The target is the mRNA interferase MazF from Bacillota.

Target sequence: MKSKNYYKEYKRGQVVYVDFGWKPNGVQGFIRPAVVVSADASNHCRAPQVTVCPLSSKLKDIKVHVKINPLDVNGLHLHKISDFMPEDMQTVSKSAIRGHIGYITVASNVMEEIDKSLITQLSLWETAKKLVREELLHGESKEEKIC

Starting minibinder sequence: GLTLEVEVEANDPDVHADVLLVEEDNSVYVNIEAEDGEPVQVEVNLEEREPGSSPDHFKIDREVDKGNFHVKIKIERKGKKVKVKVKVKRLKKQ

The predicted pose of the binder on its target:
Amino acid sequence: MKSKNYYKEYKRGQVVYVDFGWKPNGVQGFIRPAVVVSADASNHCRAPQVTVCPLSSKLKDIKVHVKINPLDVNGLHLHKISDFMPEDMQTVSKSAIRGHIGYITVASNVMEEIDKSLITQLSLWETAKKLVREELLHGESKEEKIC
Amino acid sequence: GLTLEVEVEANDPDVHADVLLVEEDNSVYVNIEAEDGEPVQVEVNLEEREPGSSPDHFKIDREVDKGNFHVKIKIERKGKKVKVKVKVKRLKKQ
Repeated sequence: MKSKNYYKEYKRGQVVYVDFGWKPNGVQGFIRPAVVVSADASNHCRAPQVTVCPLSSKLKDIKVHVKINPLDVNGLHLHKISDFMPEDMQTVSKSAIRGHIGYITVASNVMEEIDKSLITQLSLWETAKKLVREELLHGESKEEKIC
Repeated sequence: GLTLEVEVEANDPDVHADVLLVEEDNSVYVNIEAEDGEPVQVEVNLEEREPGSSPDHFKIDREVDKGNFHVKIKIERKGKKVKVKVKVKRLKKQ
């Protein structure tokens, strides 16, 4: 089979324009900026979809929202402080992505805050703590055998 | 890529506007939200520039009513710089 579908690759932390009402018939919906939150392994060139969370310049005092300052994005065109909204997480077709804005910078703590926001939104804190504790116990056991 | 500079003026403190420059669409989108309503989006395709102007040096003026808003959009491009001025008036529906 020589015919294979290839799609653009996207990176976790990439900020893009997404048409959240996109239909296959080409009717335009409503375009917003959004942050790619799916893993890089899931965003590869053979995957037709990515998972994103939208940004809104209508700021709200909601605990799980993360404030994204334009200075936190190393690209052009984001010009207002915005809320990252994990409660509006959506998996979208790559065909709904209308453009590239930039990337959340490695120098900022914003990706860490996004990670915490996602863990909170999905109720994963206790599972994450359990997995880390299990890894530390196994690591301590291996270190003791060196002696 | 193109740089974007935005100025927004609204006659109502509960009205927020955001400007998106989507180069792949050759368009500017203006997203307008009020505290208690559905968001509204206005698209201006940059090919709507005046005839005879160059694609990298032009001005566009657009004025439209959409939803509960009267929207004036001025776009100016000079080389790689795009400046968008938006004035939003909330109509007397409330």

All structures were predicted, and each effect comes from comparing computed interface scores, with nothing measured.

The first round made the substitutions L4Y/V6F/L20Y. On the binder's first strand, L4 lay against target H77 and V6 against target H79, while L20, on the second strand, rested on target Y17, I31 and P33. The combination was predicted to boost binding and became the best design so far. Y20 covered target Y17, R32 and P33, F6 stayed on H79, and Y4 found no lasting partner. Binder H16 and D18 gained hydrogen bonds to target S57, while those from L2 to target H77 and D18 to target H79 disappeared. A broad ring plausibly suited the patch under position 20, but the three changes shared the credit.

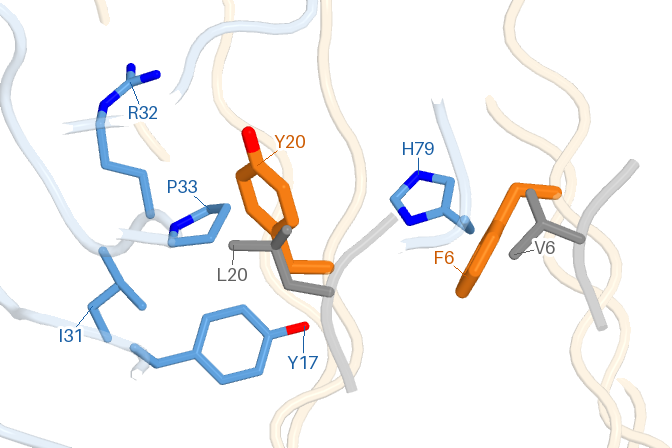
L20Y and V6F near target Y17, I31, R32, P33 and H79, with old side chains gray, new ones orange and target residues blue. The close-ups each come from a single predicted structure, whose polar contacts are dashed; the discussion ignores those that don't recur across predictions.

Round two tried Q41L on the fourth strand, where the glutamine leaned on target F30. Computed binding went down. The leucine made no consistent contact, and binder Y20 lost touch with target R32, although binder E33 formed a salt bridge with it. Leucine might seem a natural partner for phenylalanine, but its shorter, branched shape apparently reached the ring less well.

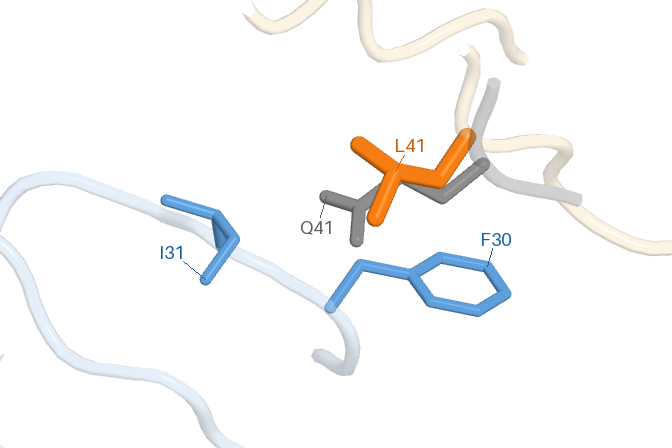
Q41L beside target F30 and I31.

Q41K next put a long, charged side chain in place of the same glutamine on target F30. This variant was inferior by the score. The lysine settled against target Q28, and binder Y20 again gave up target R32 as E33 paired with it. Both replacements had left F30, suggesting that glutamine's fit there mattered.

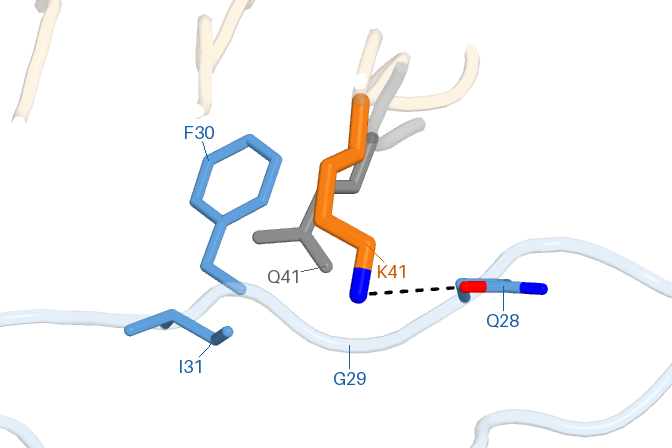
Q41K with target Q28, G29, F30 and I31.

In round four, Y20W enlarged the binder ring lying on target Y17, R32 and P33. The substitution was predicted to impair binding. Tryptophan kept those partners and added target H79, so the contacts did not explain the loss. Its bulk may have fitted less comfortably, or the tyrosine hydroxyl may have been missed.

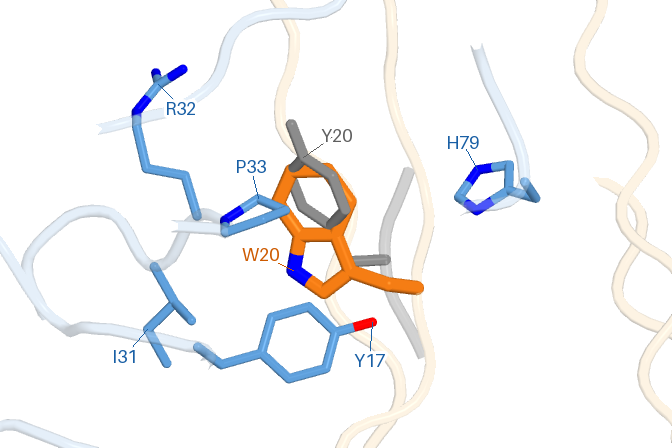
Y20W among target Y17, I31, R32, P33 and H79.

Y20Q then exchanged that tyrosine, with its contacts to target Y17, R32 and P33, for a flexible amide. Computed binding fell sharply, and the binder could no longer be placed reliably. Taken with the tryptophan result, this suggested that the patch favored a flat ring of about tyrosine's size.

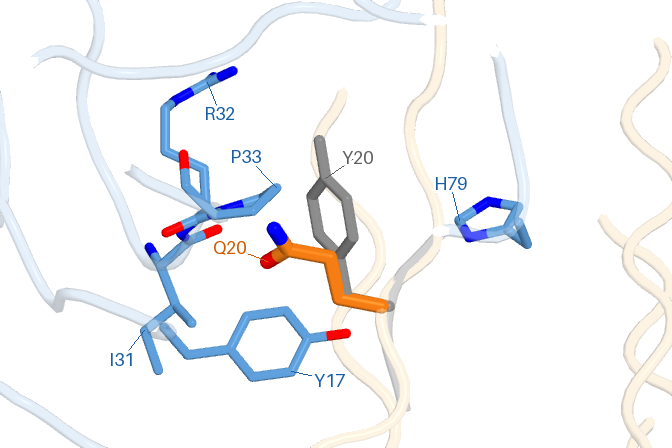
Y20Q in an overlay with target Y17, I31, R32, P33 and H79.

Round six combined Y20F/E35S/E38F. Besides removing the hydroxyl from the ring on target Y17, R32 and P33, it changed two loop glutamates: E35 grazed target N25, and E38 grazed target W22 and N25. The result was far inferior by the score. The binder docked differently, with F20 against target Y17, I31 and R98 and neither new loop residue holding a contact. The missing hydroxyl could not be separated from the loss of the two negative charges.

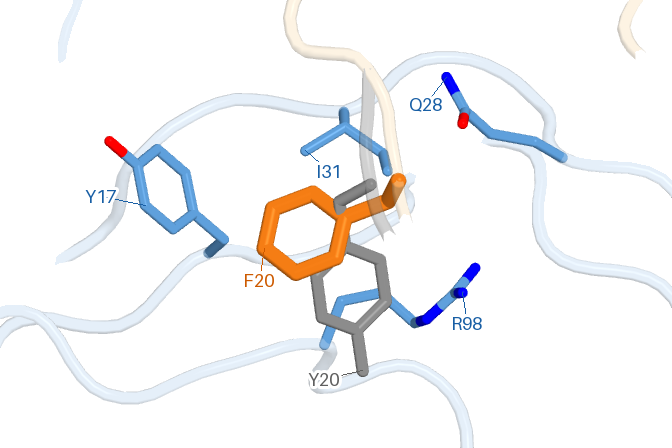
Y20F in an overlay with target Y17, Q28, I31 and R98.

E23V/N31T/Q41R followed. Loop residue E23 had no regular partner, but N31, on the third strand, touched target F30 and hydrogen-bonded to the backbone of target I31, and Q41 also lay on F30. Together the substitutions were predicted to diminish binding greatly. No dependable binding arrangement emerged. Disturbing both amides near F30 was a plausible cause, though no single change could be blamed.

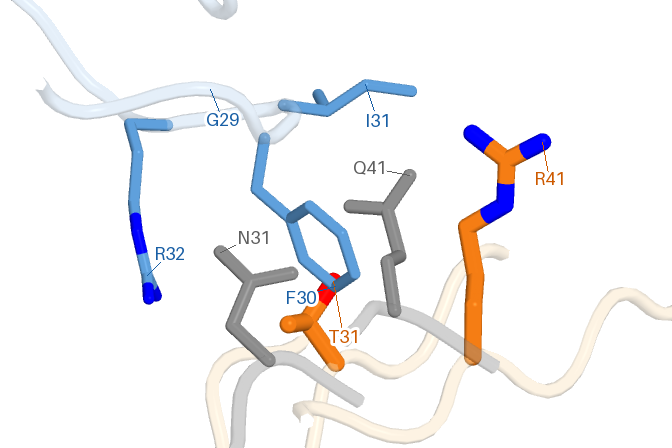
N31T and Q41R beside target G29, F30, I31 and R32.

Round eight tested V22L, lengthening a second-strand valine that sat against target Y17 and R98. Computed binding declined. Leucine kept Y17 but traded R98 for target I31, and binder E24 came away from target G99. The compact valine probably fitted this spot better and helped keep the following loop against the target.

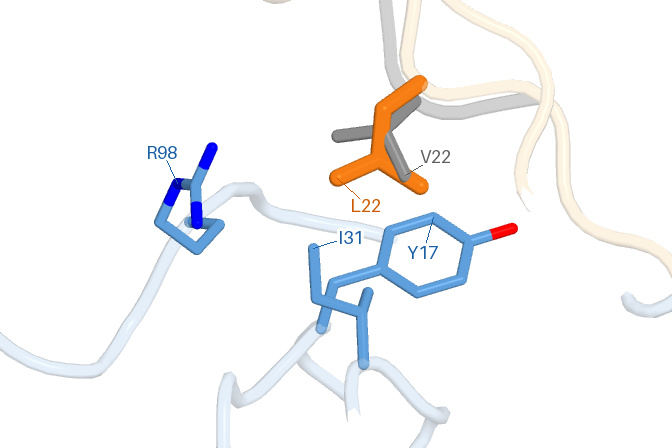
V22L near target Y17, I31 and R98.

With N31L, a hydrophobic side chain of similar size replaced the asparagine that touched target F30 and bonded to the target I31 backbone. It was predicted to impair binding. Leucine lay against target F30 and R32, but its side chain could not form a hydrogen bond. Binder Q41 picked up a bond to the I31 backbone and E33 a salt bridge to target R32, apparently without making up the loss. This backbone seemed to favor a polar partner at position 31.

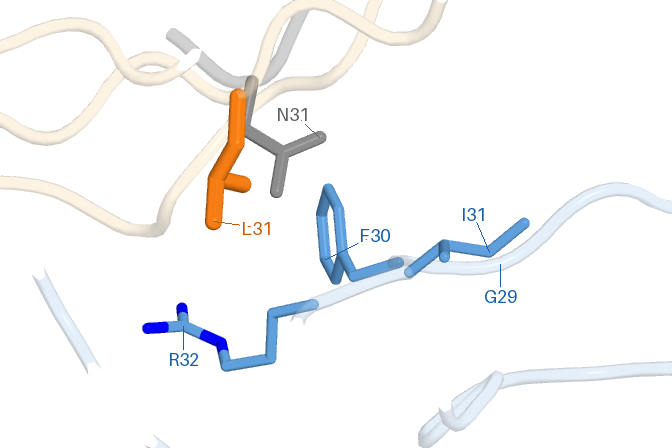
N31L with target G29, F30, I31 and R32.

Round ten, D18R, reversed the charge of a second-strand aspartate that hydrogen-bonded to target S57 and formed a salt bridge with target K80. Computed binding dropped steeply. The binder moved to a different position, where the arginine paired with target D72 and E113, bonded to the backbone of K67 and touched V110. A positive charge beside target K80 probably destabilized the original arrangement, and the new salt bridges were no sign of a better interface.

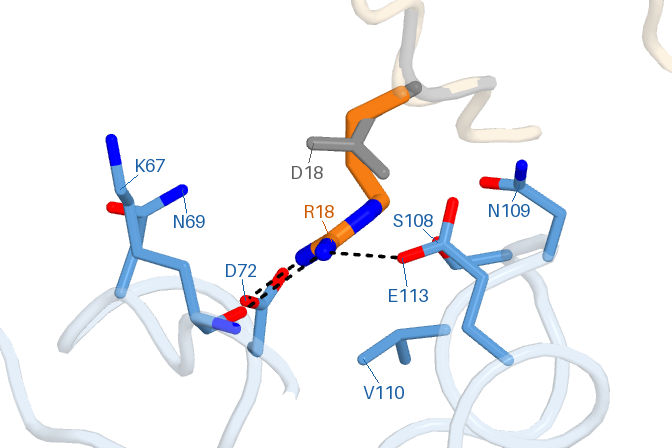
D18R in an overlay with target K67, D72, V110 and E113.

F6S/V22W/Q41M altered three binder strands at once, where F6 met target H79, V22 met target Y17 and R98, and Q41 met target F30. By the score it was much inferior. The prediction gave no trustworthy placement. Since even leucine had been unfavorable at position 22, crowding by tryptophan was a reasonable suspicion, but the other changes could have contributed.

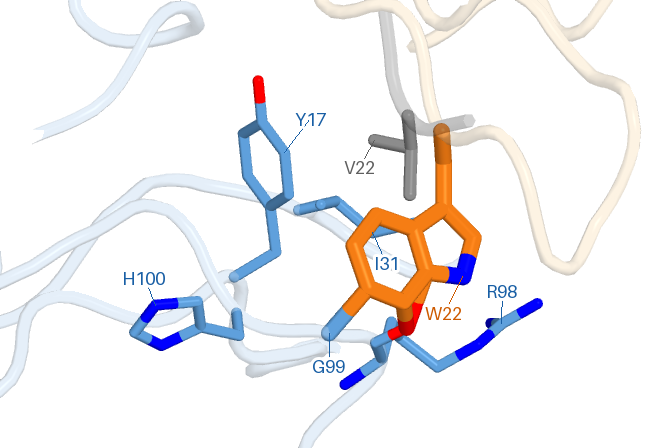
V22W near target Y17, I31, R98, G99 and H100.

In round twelve, E24D shortened a loop glutamate that touched target G99 and hydrogen-bonded to the backbone of target H100. Computed binding was essentially unchanged, and the glutamate was retained. Aspartate only brushed target R98 and G99, and binder Y29 lost its hydrogen bond to R98, while Q41 gained one to the target I31 backbone. Either the bond to H100 was worth little or the gain elsewhere offset it.

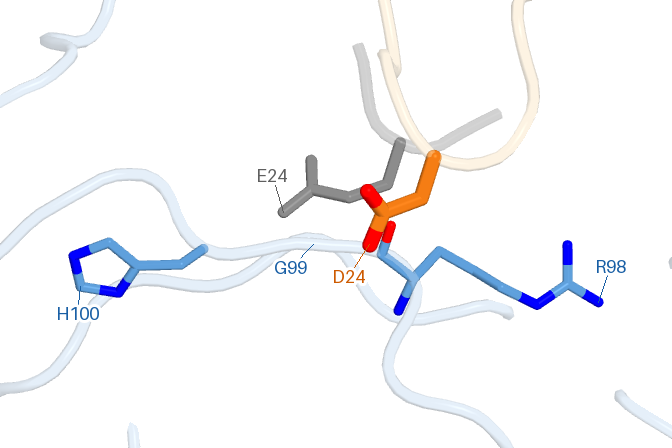
E24D alongside target R98, G99 and H100.

V40Q changed a fourth-strand valine that only skimmed target F30. The score stayed about level, so the substitution was not adopted. Glutamine made similarly faint contact, as might be expected at the margin of the interface.

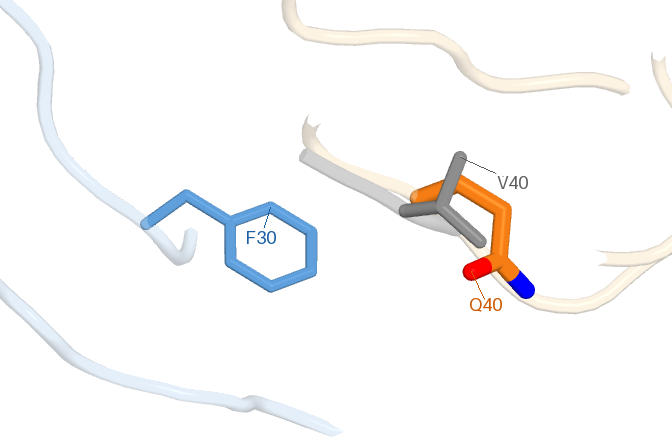
V40Q next to target F30.

Round fourteen introduced D25M, replacing a loop aspartate that formed a salt bridge with target R98. This was predicted to improve binding, and it joined the first three substitutions in the best design so far. Methionine lay against R98, even as the salt bridge and the hydrogen bond from binder Y29 to that arginine were lost. Arginine offers a hydrocarbon stem and a flat head as well as a charge, and covering these may have been worth more than an ion pair competing with water.

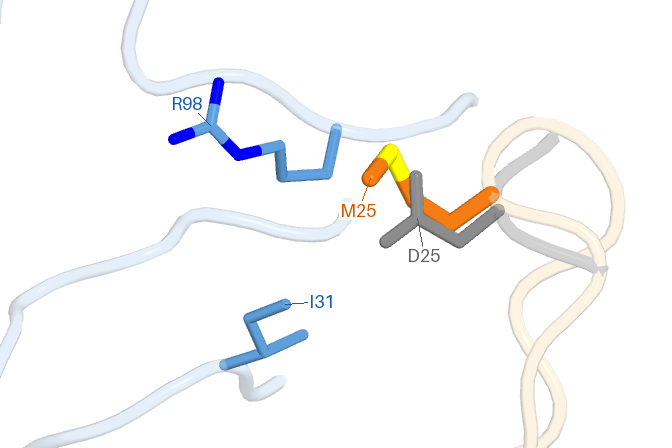
D25M with target I31 and R98.

Y4F/F6Y/Q41Y came next, at positions where Y4 just reached target L76, F6 rested on target H79 and Q41 on target F30. Computed binding went down a long way. Yet F4 touched target H79 and bonded to it through its backbone, Y6 contacted and hydrogen-bonded to target K80, and Y41 remained on target F30. These contacts offered no clear explanation, although the other tested replacements of Q41 had also fared poorly.

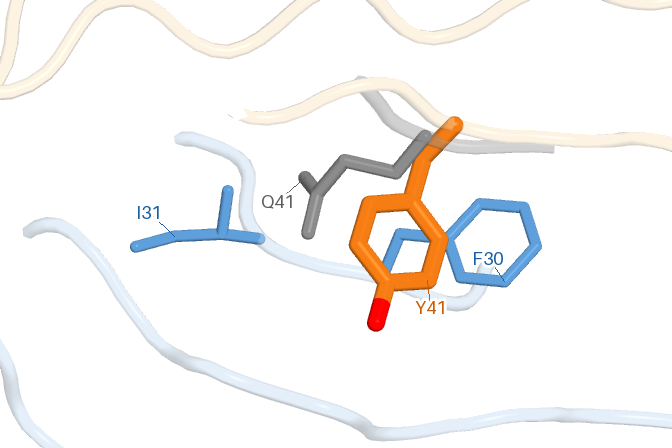
Q41Y beside target F30 and I31.

Round sixteen made F6P, exchanging the first-strand phenylalanine on target H79 for proline. The variant was superior by the score and was carried forward. Proline still touched H79, and binder Y4 gained a backbone hydrogen bond to that histidine. Proline often disrupts strands, but here its small, rigid ring may have let the chain settle closer. The bond alone was probably not the whole story, since it had also appeared in the preceding round.

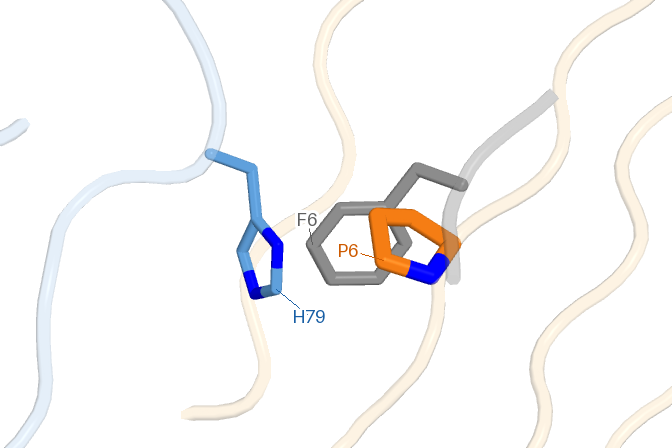
F6P against target H79.

Y29V trimmed a third-strand tyrosine that lay on target I31. It was predicted to diminish binding. Valine still reached I31, as binder M25 now did, and binder E24 gained a salt bridge to target K8 and a hydrogen bond to the G99 backbone. The contacts did not account for the decline, though the smaller side chain presumably buried less surface.

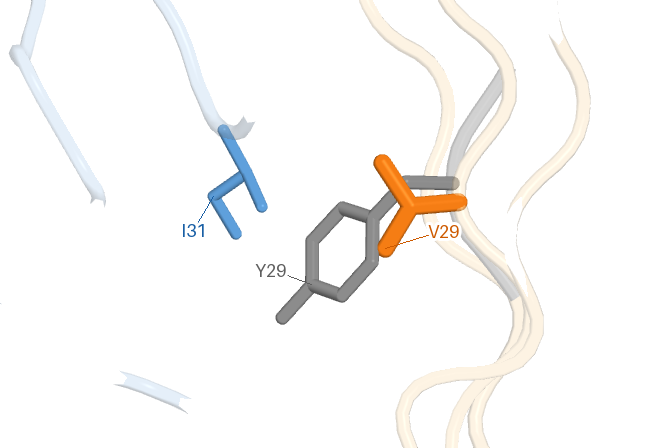
Y29V next to target I31.

The best design overall carried L4Y/V6P/L20Y/D25M. It was far superior to the starting design by the score, and its interface was predicted with confidence.

Final sequence: GLTYEPEVEANDPDVHADVYLVEEMNSVYVNIEAEDGEPVQVEVNLEEREPGSSPDHFKIDREVDKGNFHVKIKIERKGKKVKVKVKVKRLKKQ

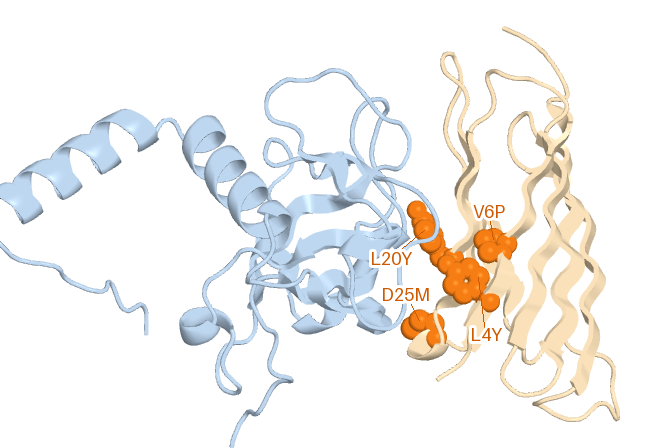
The whole final complex, with the target pale blue, the binder pale orange and the side chains that differ from the start as orange spheres.

The predictions favored a binder whose second strand carried much of the interface: tyrosine at 20 over target Y17, R32 and P33, a compact valine at 22 against target Y17 and R98, and aspartate at 18 beside target S57 and K80. Around target F30 and I31, they favored amides at binder positions 31 and 41 and an aromatic ring at 29. Methionine at 25 suited target R98 better than aspartate did, and proline at 6 suited target H79 better than phenylalanine, with the backbone of binder Y4 bonding nearby. Positions 24 and 40 each tolerated the one change tried.

The changes to avoid, by these predictions, were a positive charge at 18, glutamine or tryptophan at 20, more bulk at 22, valine at 29, leucine at 31, and leucine or lysine at 41. Extra contacts and salt bridges were unreliable guides, and side chains that matched the local shape and polarity appeared to count for more.